# Minibinder interactions with a dinitrogenase iron-molybdenum cofactor biosynthesis domain

The target was a dinitrogenase iron-molybdenum cofactor biosynthesis domain-containing protein from Desulfovibrionales.

Target sequence: MTMIVAFCLWGNRIAPRYDHSQTVWIVTLEKGKLIHETTLVTEHLEPMILCKTVAAHAVDTLICGGVLDPCRKILVRSGVTIIDNIIGSSRAVLQQFLTGMLLPGTVVD

Starting minibinder: MTRRERVEKAIEGFPEYLRKYITNLANLAERKRAKGKSDAEIKRKVLSYARDTDFPEEKIEKALEAYFA

A model of the two together, with the target as the first chain:
């Protein structure tokens, strides 16, 4: 069974705000292994367009910083699970997610 | 006043996303202190997160200094 996970980034770290990310890193996981990845350039996208883009990529879980209500509602209604207020590097956060111990508010160092 | 309480007072009135960001870094500092890390090592680590973002670094740094005061 595959899972699609998206990470909102600024550089190599989770962006402090969802809607101020430079990129969205989208990975496809199967049995805990990364089998596909792509990166969307999202710097300068309007926040509502970013929400709809994430929803359109069939993302199962979004890992990000802070998320504001309009975008949160769109993502939740689209079936996206949100793990927010995350701080850490993209790869360290992915590893923590794979252990099942990534909860909202986690700081991964 | 505890270190955590000093931070909470320093961030009153900040936007929610910024309060959560700073609180999460203060929690990291608590965990590192519980593991025996020095204040200098802890401070260097948590302030690195403020400097790696396009964020109001001065507000974050000032609030986190309350933890170490």
């Amino acid at each position: 069974m595959t899972m699609i996970v998206a990470f909102c980034l600024w550089g190599n770290r989770i962006a402090p705000r969802y809607d101020h990310s430079q990129t969205v890193w989208i990975v496809t996981l199967e049995k805990g292994k990364l089998i596909h990845e792509t990166t969307l350039v999202t710097e300068h996208l309007e926040p509502m367009i970013l929400c709809k883009t994430v929803a359109a990529h069939a993302v199962d879980t979004l890992i990000c910083g802070g998320v504001l209500d309009p975008c949160r509602k769109i993502l939740v209604r689209s079936g996206v699970t949100i793990i927010d207020n995350i701080i850490g590097s993209s790869r360290a956060v992915l590893q923590q997610f794979l252990t099942g111990m990534l909860l909202p508010g986690t700081v991964v160092d | 006043m505890t270190r955590r309480e000093r931070v909470e007072k320093a961030i009153e009135g900040f936007p929610e996303y910024l309060r959560k960001y700073i609180t999460n870094l203060a929690n990291l500092a608590e965990r590192k202190r519980a593991k025996g890390k020095s204040d200098a090592e802890i401070k260097r680590k948590v302030l690195s997160y403020a400097r790696d973002t396009d964020f109001p670094e001065e507000k974050i740094e000032k609030a986190l200094e309350a933890y170490f005061a």

All structures and effects on binding described here came from computation, not measurement.

## Helix 2 and the target's loops

The first variant combined N24E and D54N, and ranked worse than the starting design. The binder's Asn24, on helix 2, had hydrogen-bonded to the backbone of target Asn85 and Gly105, while its loop residue Asp54 lay against target Trp10. Glutamate lacks asparagine's hydrogen-bond donor, a possible cost, but the variant had no reliable pose and neither mutation was isolated.

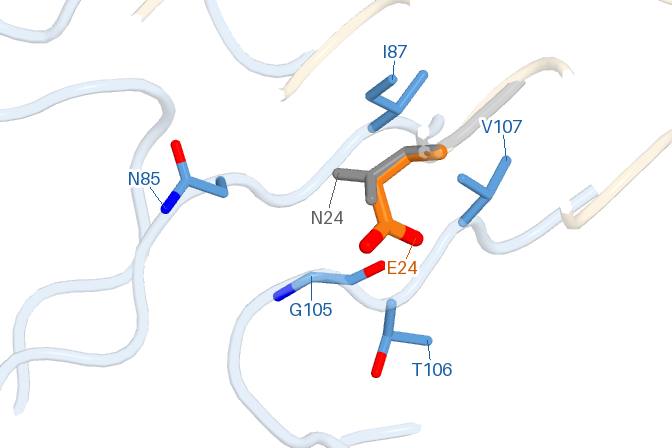
N24E overlaid on the earlier pose near target Asn85, Gly105 and Val107, with the old side chain gray, the new one orange and target residues blue. These views use one predicted model apiece and draw its polar contacts as dashes; only those that persist from model to model count as bonds in the text.

K20S weakened predicted binding. Lys20 on the binder's helix 2 had rested against target Asn85, and the model could not place the serine variant with confidence. Serine may have been too short to cover the same surface.

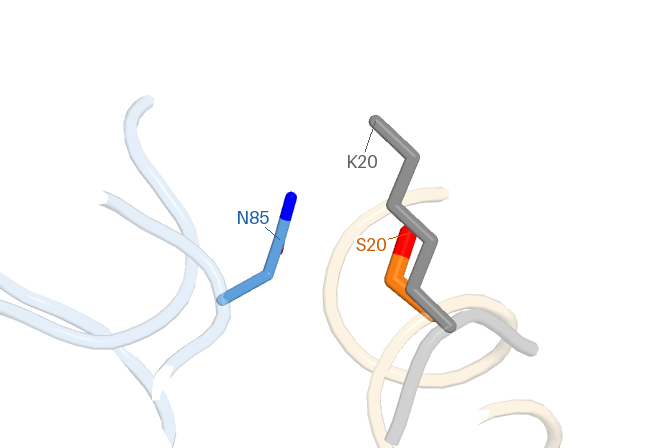
K20S beside target Asn85.

With Y17G, the design was less likely to bind, by the model. The ring of binder Tyr17, also on helix 2, had lain against target Arg17, and without it the docking became uncertain. Glycine removes the side chain and tends to loosen helices, so either effect could have contributed.

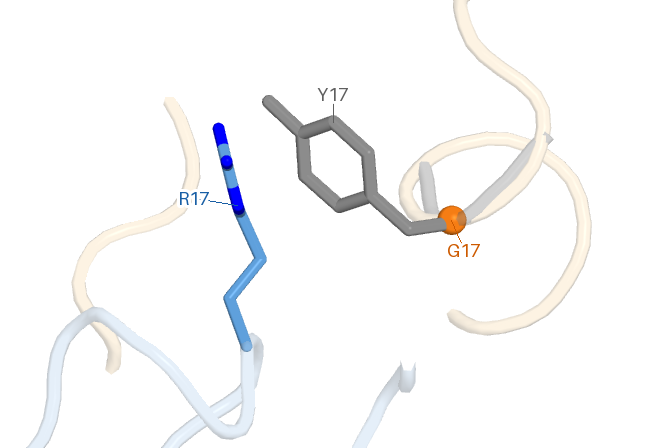
Y17G overlaid on the earlier pose near target Arg17.

L25K brought a predicted loss. The binder's Leu25 had made a hydrophobic contact from helix 2 to target Ile87, and the variant found no dependable binding position. A charged amine was probably a poor partner for that nonpolar side chain.

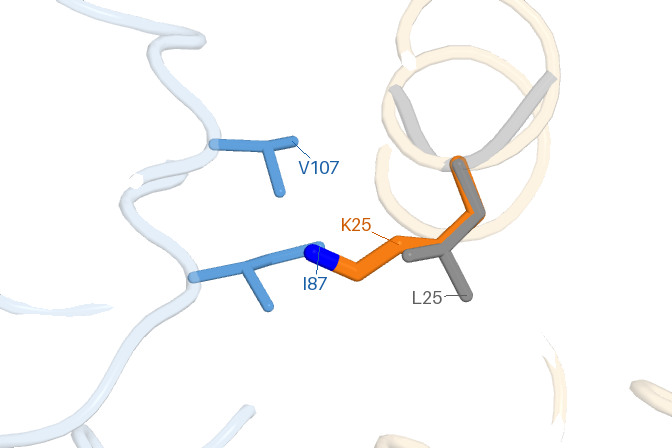
L25K overlaid on the earlier pose near target Ile87 and Val107.

The L28V variant was predicted to bind more weakly. One helical turn further along, binder Leu28 had reached target Val107 and Asp109. Valine kept the hydrophobic character but gave no trustworthy pose, suggesting that reach mattered here.

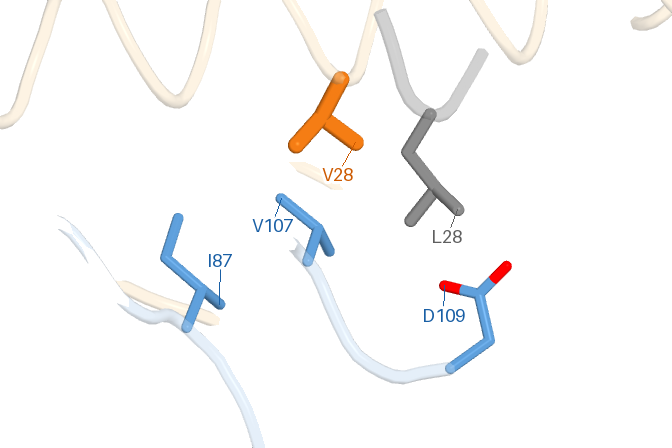
L28V with target Ile87, Val107 and Asp109.

Together, R31I and K32R ranked worse. On the binder's helix 2, Arg31 had only grazed target Val107, whereas Lys32 had formed a salt bridge with target Asp109. Arginine preserved the positive charge at position 32, yet the complex was poorly defined, leaving the contribution of each mutation unknown.

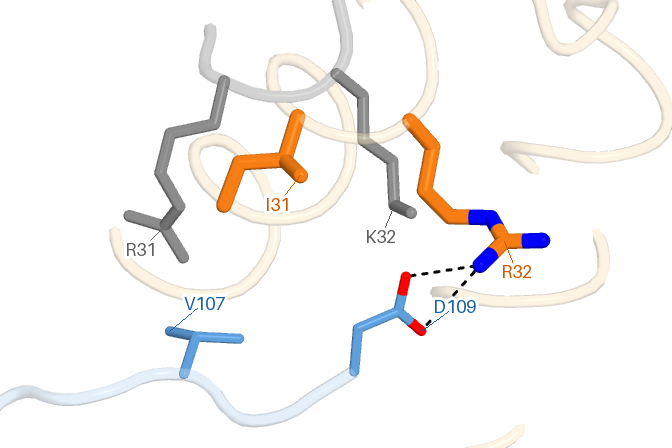
R31I and K32R near target Val107 and Asp109.

Predicted binding was also weaker for L25F with L28V. The binder's two leucines had covered target Ile87, Val107 and Asp109, and replacing them left no convincing pose. Since L28V had already lost ground alone, this pair revealed little about phenylalanine. The starting design remained the current lead.

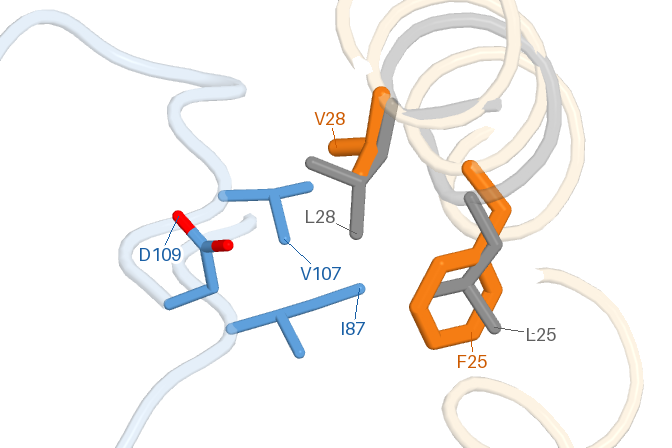
L25F and L28V overlaid on the earlier pose near target Ile87, Val107 and Asp109.

## Helix 4

K59Y produced a large predicted gain and became the current lead. Neither lysine nor tyrosine at this helix 4 position made steady contact with the target. Elsewhere, binder Tyr17 gained a contact with target Pro16, binder Tyr49 with target Val107, and binder Thr53 with target Trp10. The binder's Asn24 lost touch with target Val107, and its Tyr49 with target Arg13. The mutation may have altered how the helices settled together, but direct contacts did not explain the gain.

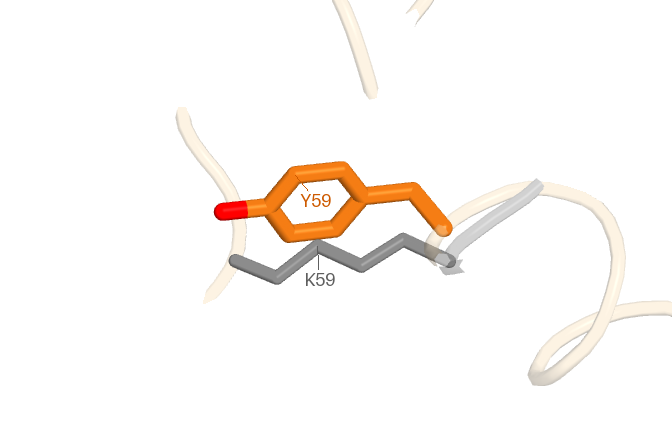
K59Y, with no target residue close enough to be drawn.

## The faces of helices 2 and 3

Adding L28Y and D54K to the current lead gave a predicted loss. Binder Tyr28 kept leucine's contacts with target Val107 and Asp109 and added a hydrogen bond to the latter, while binder Lys54 still met target Trp10. However, target Asp109 lost its salt bridge to binder Lys45 and its hydrogen bond to binder Tyr49, and binder Tyr17 left target Pro16. The new bond thus came with losses elsewhere, which could not be assigned to either mutation.

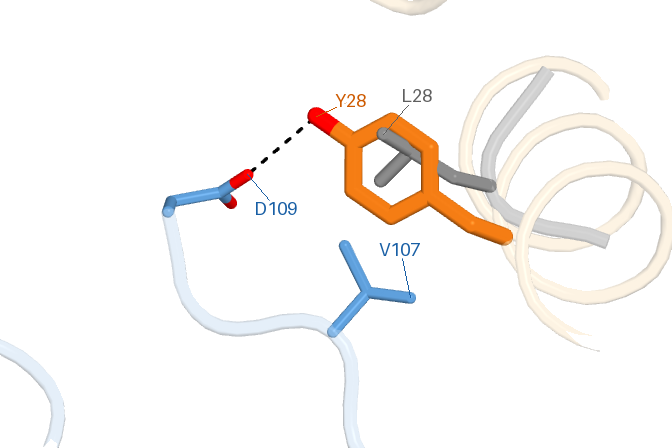
L28Y beside target Val107 and Asp109.

Y21M ranked far worse than the current lead. From helix 2, binder Tyr21 had spanned target Pro16 and Ile87, and the methionine variant could not be docked reliably. A flexible chain was probably an inadequate substitute for tyrosine's particular shape.

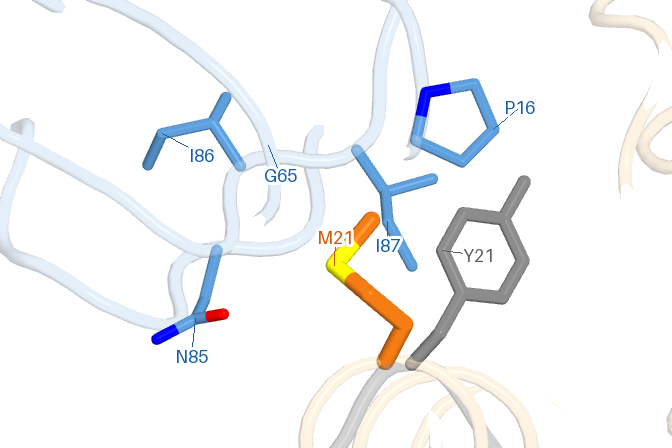
Y21M near target Pro16, Asn85 and Ile87.

Y21V with D54N made the design much less likely to bind, by the model. The binder's Tyr21 had covered target Pro16 and Ile87, and its Asp54 had touched target Trp10, but this variant's placement was uncertain. Valine's short reach was a plausible cause, although D54N may have contributed.

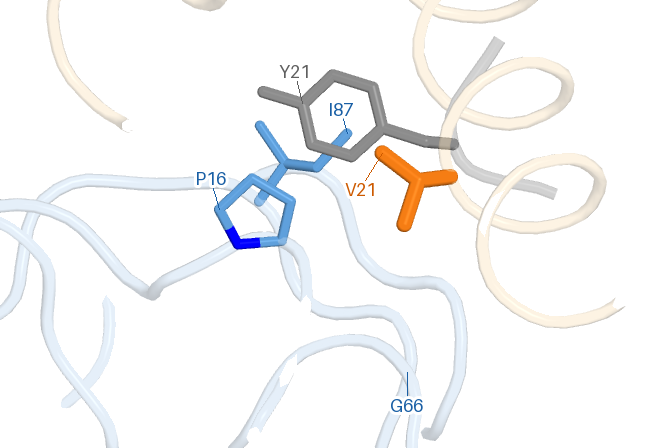
Y21V near target Pro16, Gly66 and Ile87.

The variant carrying L28Y and Y49W was predicted to bind more tightly, and both mutations were carried forward. Binder Tyr28 again contacted target Val107 and hydrogen-bonded to target Asp109. On helix 3, binder Trp49 gave up tyrosine's hydrogen bond to Asp109 but spread across target Arg13, Ile87, Val107 and Asp109. Binder Tyr17 lost its contact with target Pro16, and binder Asp52 its salt bridge to target Arg13.

The broader ring plausibly covered more surface while Tyr28 supplied the hydrogen bond. Still, L28Y had now appeared in both a loss and a gain, and neither mutation was tested alone.

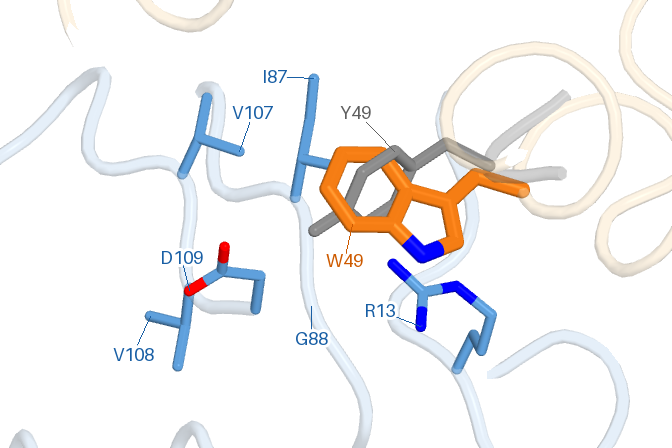
Y49W among target Arg13, Ile87, Val107 and Asp109.

Predicted binding fell sharply with Y17E and D52R. Binder Tyr17 had leaned on target Arg17, while Asp52 on the binder's helix 3 had only brushed target Trp10 and Arg13. No credible pose emerged to show whether the new glutamate could pair with target Arg17. Loss of the ring, or repulsion between binder Arg52 and target Arg13, could have been responsible.

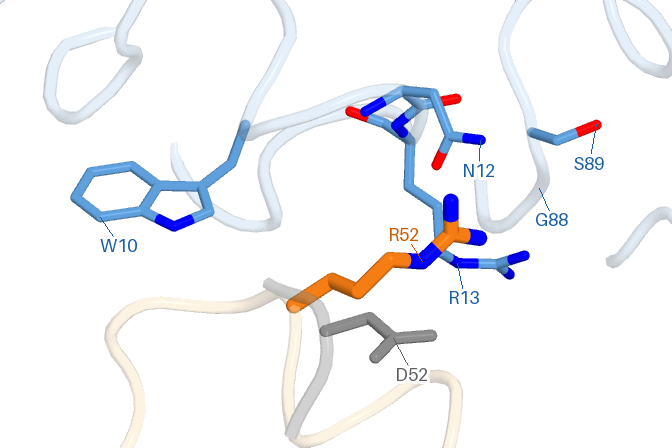
D52R overlaid on the earlier pose near target Trp10, Asn12 and Arg13.

Y21F caused a large predicted loss. Phenylalanine retained the ring with which binder Tyr21 had met target Pro16 and Ile87, yet the model could not settle on a complex. Only the hydroxyl was missing, and it had shown no hydrogen bond to the target, so the contacts left this sensitivity unexplained.

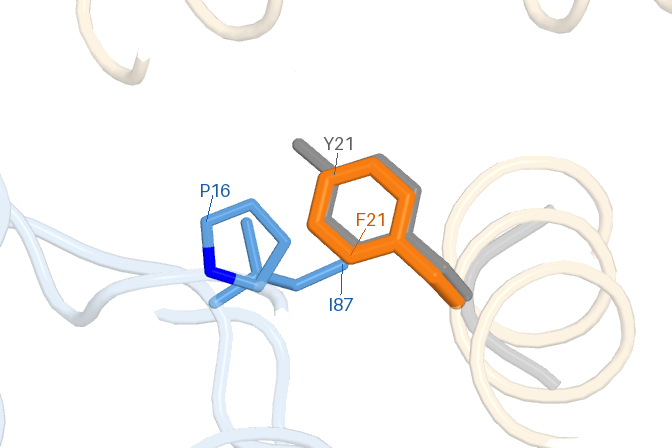
Y21F beside target Pro16 and Ile87.

## The loop after helix 3 and the length of helix 2

With F55V, predicted binding was much stronger, and this variant became the current lead. In the binder's loop, valine touched target Pro16 just as phenylalanine had. Binder Tyr17 regained its contact with that proline, while binder Trp49 lost contact with target Ile87. The smaller side chain may have let neighboring residues fit more closely around Pro16.

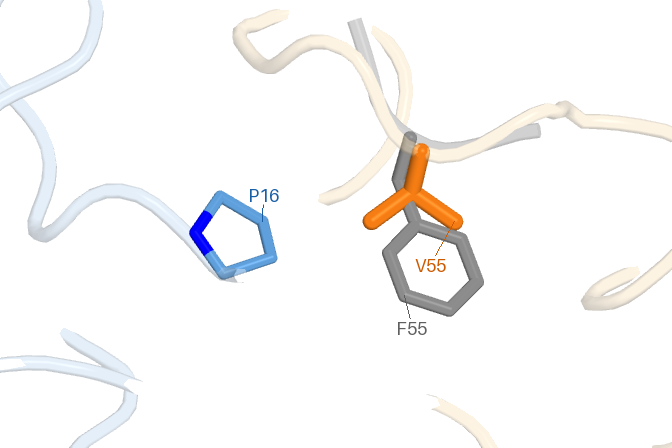
F55V beside target Pro16.

Y17N ranked worse. Binder Asn17 kept the contact with target Arg17 and reached target Gly66 and Leu68, but gave up Pro16. The binder's Glu16 also met target Leu68 and its Asp54 formed a salt bridge with target Arg17, while its Asn24 lost contact with target Gly105. These new interactions apparently did not compensate for the missing ring, consistent with the other replacements of Tyr17.

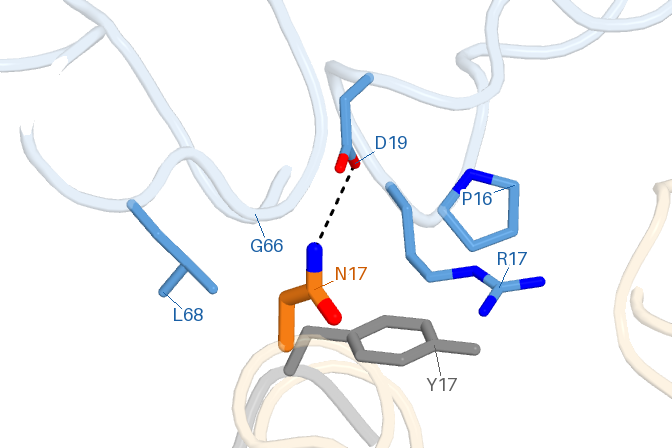
Y17N near target Pro16, Arg17, Gly66 and Leu68.

L25F, this time alone, was predicted to bind much more weakly. Binder Leu25 had sat firmly against target Ile87, whereas phenylalanine only skimmed target Ile87 and Val107. Binder Trp49 regained contact with Ile87, and binder Asp52 lost contact with target Arg13. Taken with L25K, this suggested that the site needed leucine's shape as well as its hydrophobicity.

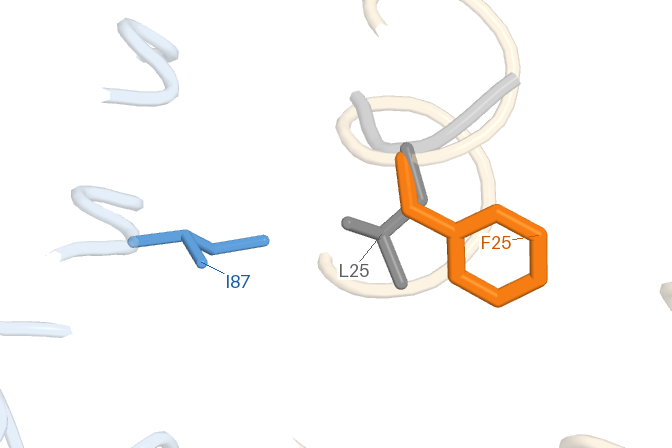
L25F beside target Ile87.

Y28E left the design less likely to bind, by the model. Binder Glu28 still touched target Val107, but tyrosine's contact and hydrogen bond with target Asp109 gave way to a close approach between negative charges. Repulsion and the lost interactions probably both contributed.

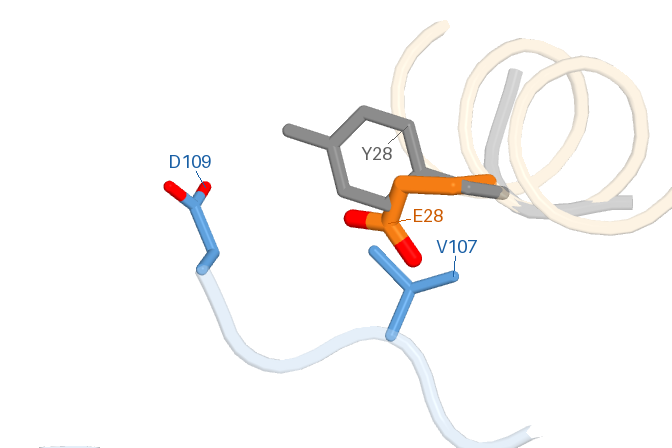
Y28E beside target Val107 and Asp109.

## The interface as a whole

The best design carried K59Y, L28Y, Y49W and F55V. It ranked far better than the starting design, and its interface was predicted with confidence.

Final sequence: MTRRERVEKAIEGFPEYLRKYITNLANYAERKRAKGKSDAEIKRKVLSWARDTDVPEEYIEKALEAYFA

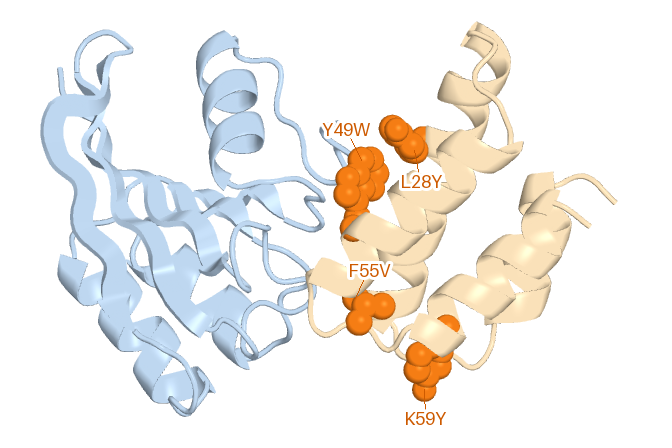
The final complex, with the target pale blue, the binder pale orange and side chains that differ from the start shown as orange spheres.

Against this target's loops, the predictions favored a closely fitted nonpolar center. Binder Tyr21 spanned target Pro16 and Ile87, binder Leu25 met Ile87, and binder Tyr17 covered target Pro16 and Arg17. Every variant that replaced one of these ranked worse, even when the new side chain was chemically similar. In the binder's loop, compact valine was preferred to phenylalanine at position 55, beside target Pro16.

Around target Val107 and Asp109, the model favored binder Tyr28 and Trp49 as a pair, providing broad rings and a hydrogen-bond donor, with binder Lys32 and Lys45 supplying salt bridges to Asp109. It also favored keeping the binder's long Lys20 against target Asn85. Binder Asn24 hydrogen-bonded to the backbone of that residue, and binder Asp52, Thr53 and Asp54 lined the patch formed by target Trp10, Arg13 and His20, although their individual importance was not established. Away from the interface, tyrosine was strongly preferred to lysine at binder position 59.

The predictions argued against shortening binder positions 17, 20 and 28, replacing Tyr21, putting lysine or phenylalanine at position 25, and placing a negative charge beside target Asp109.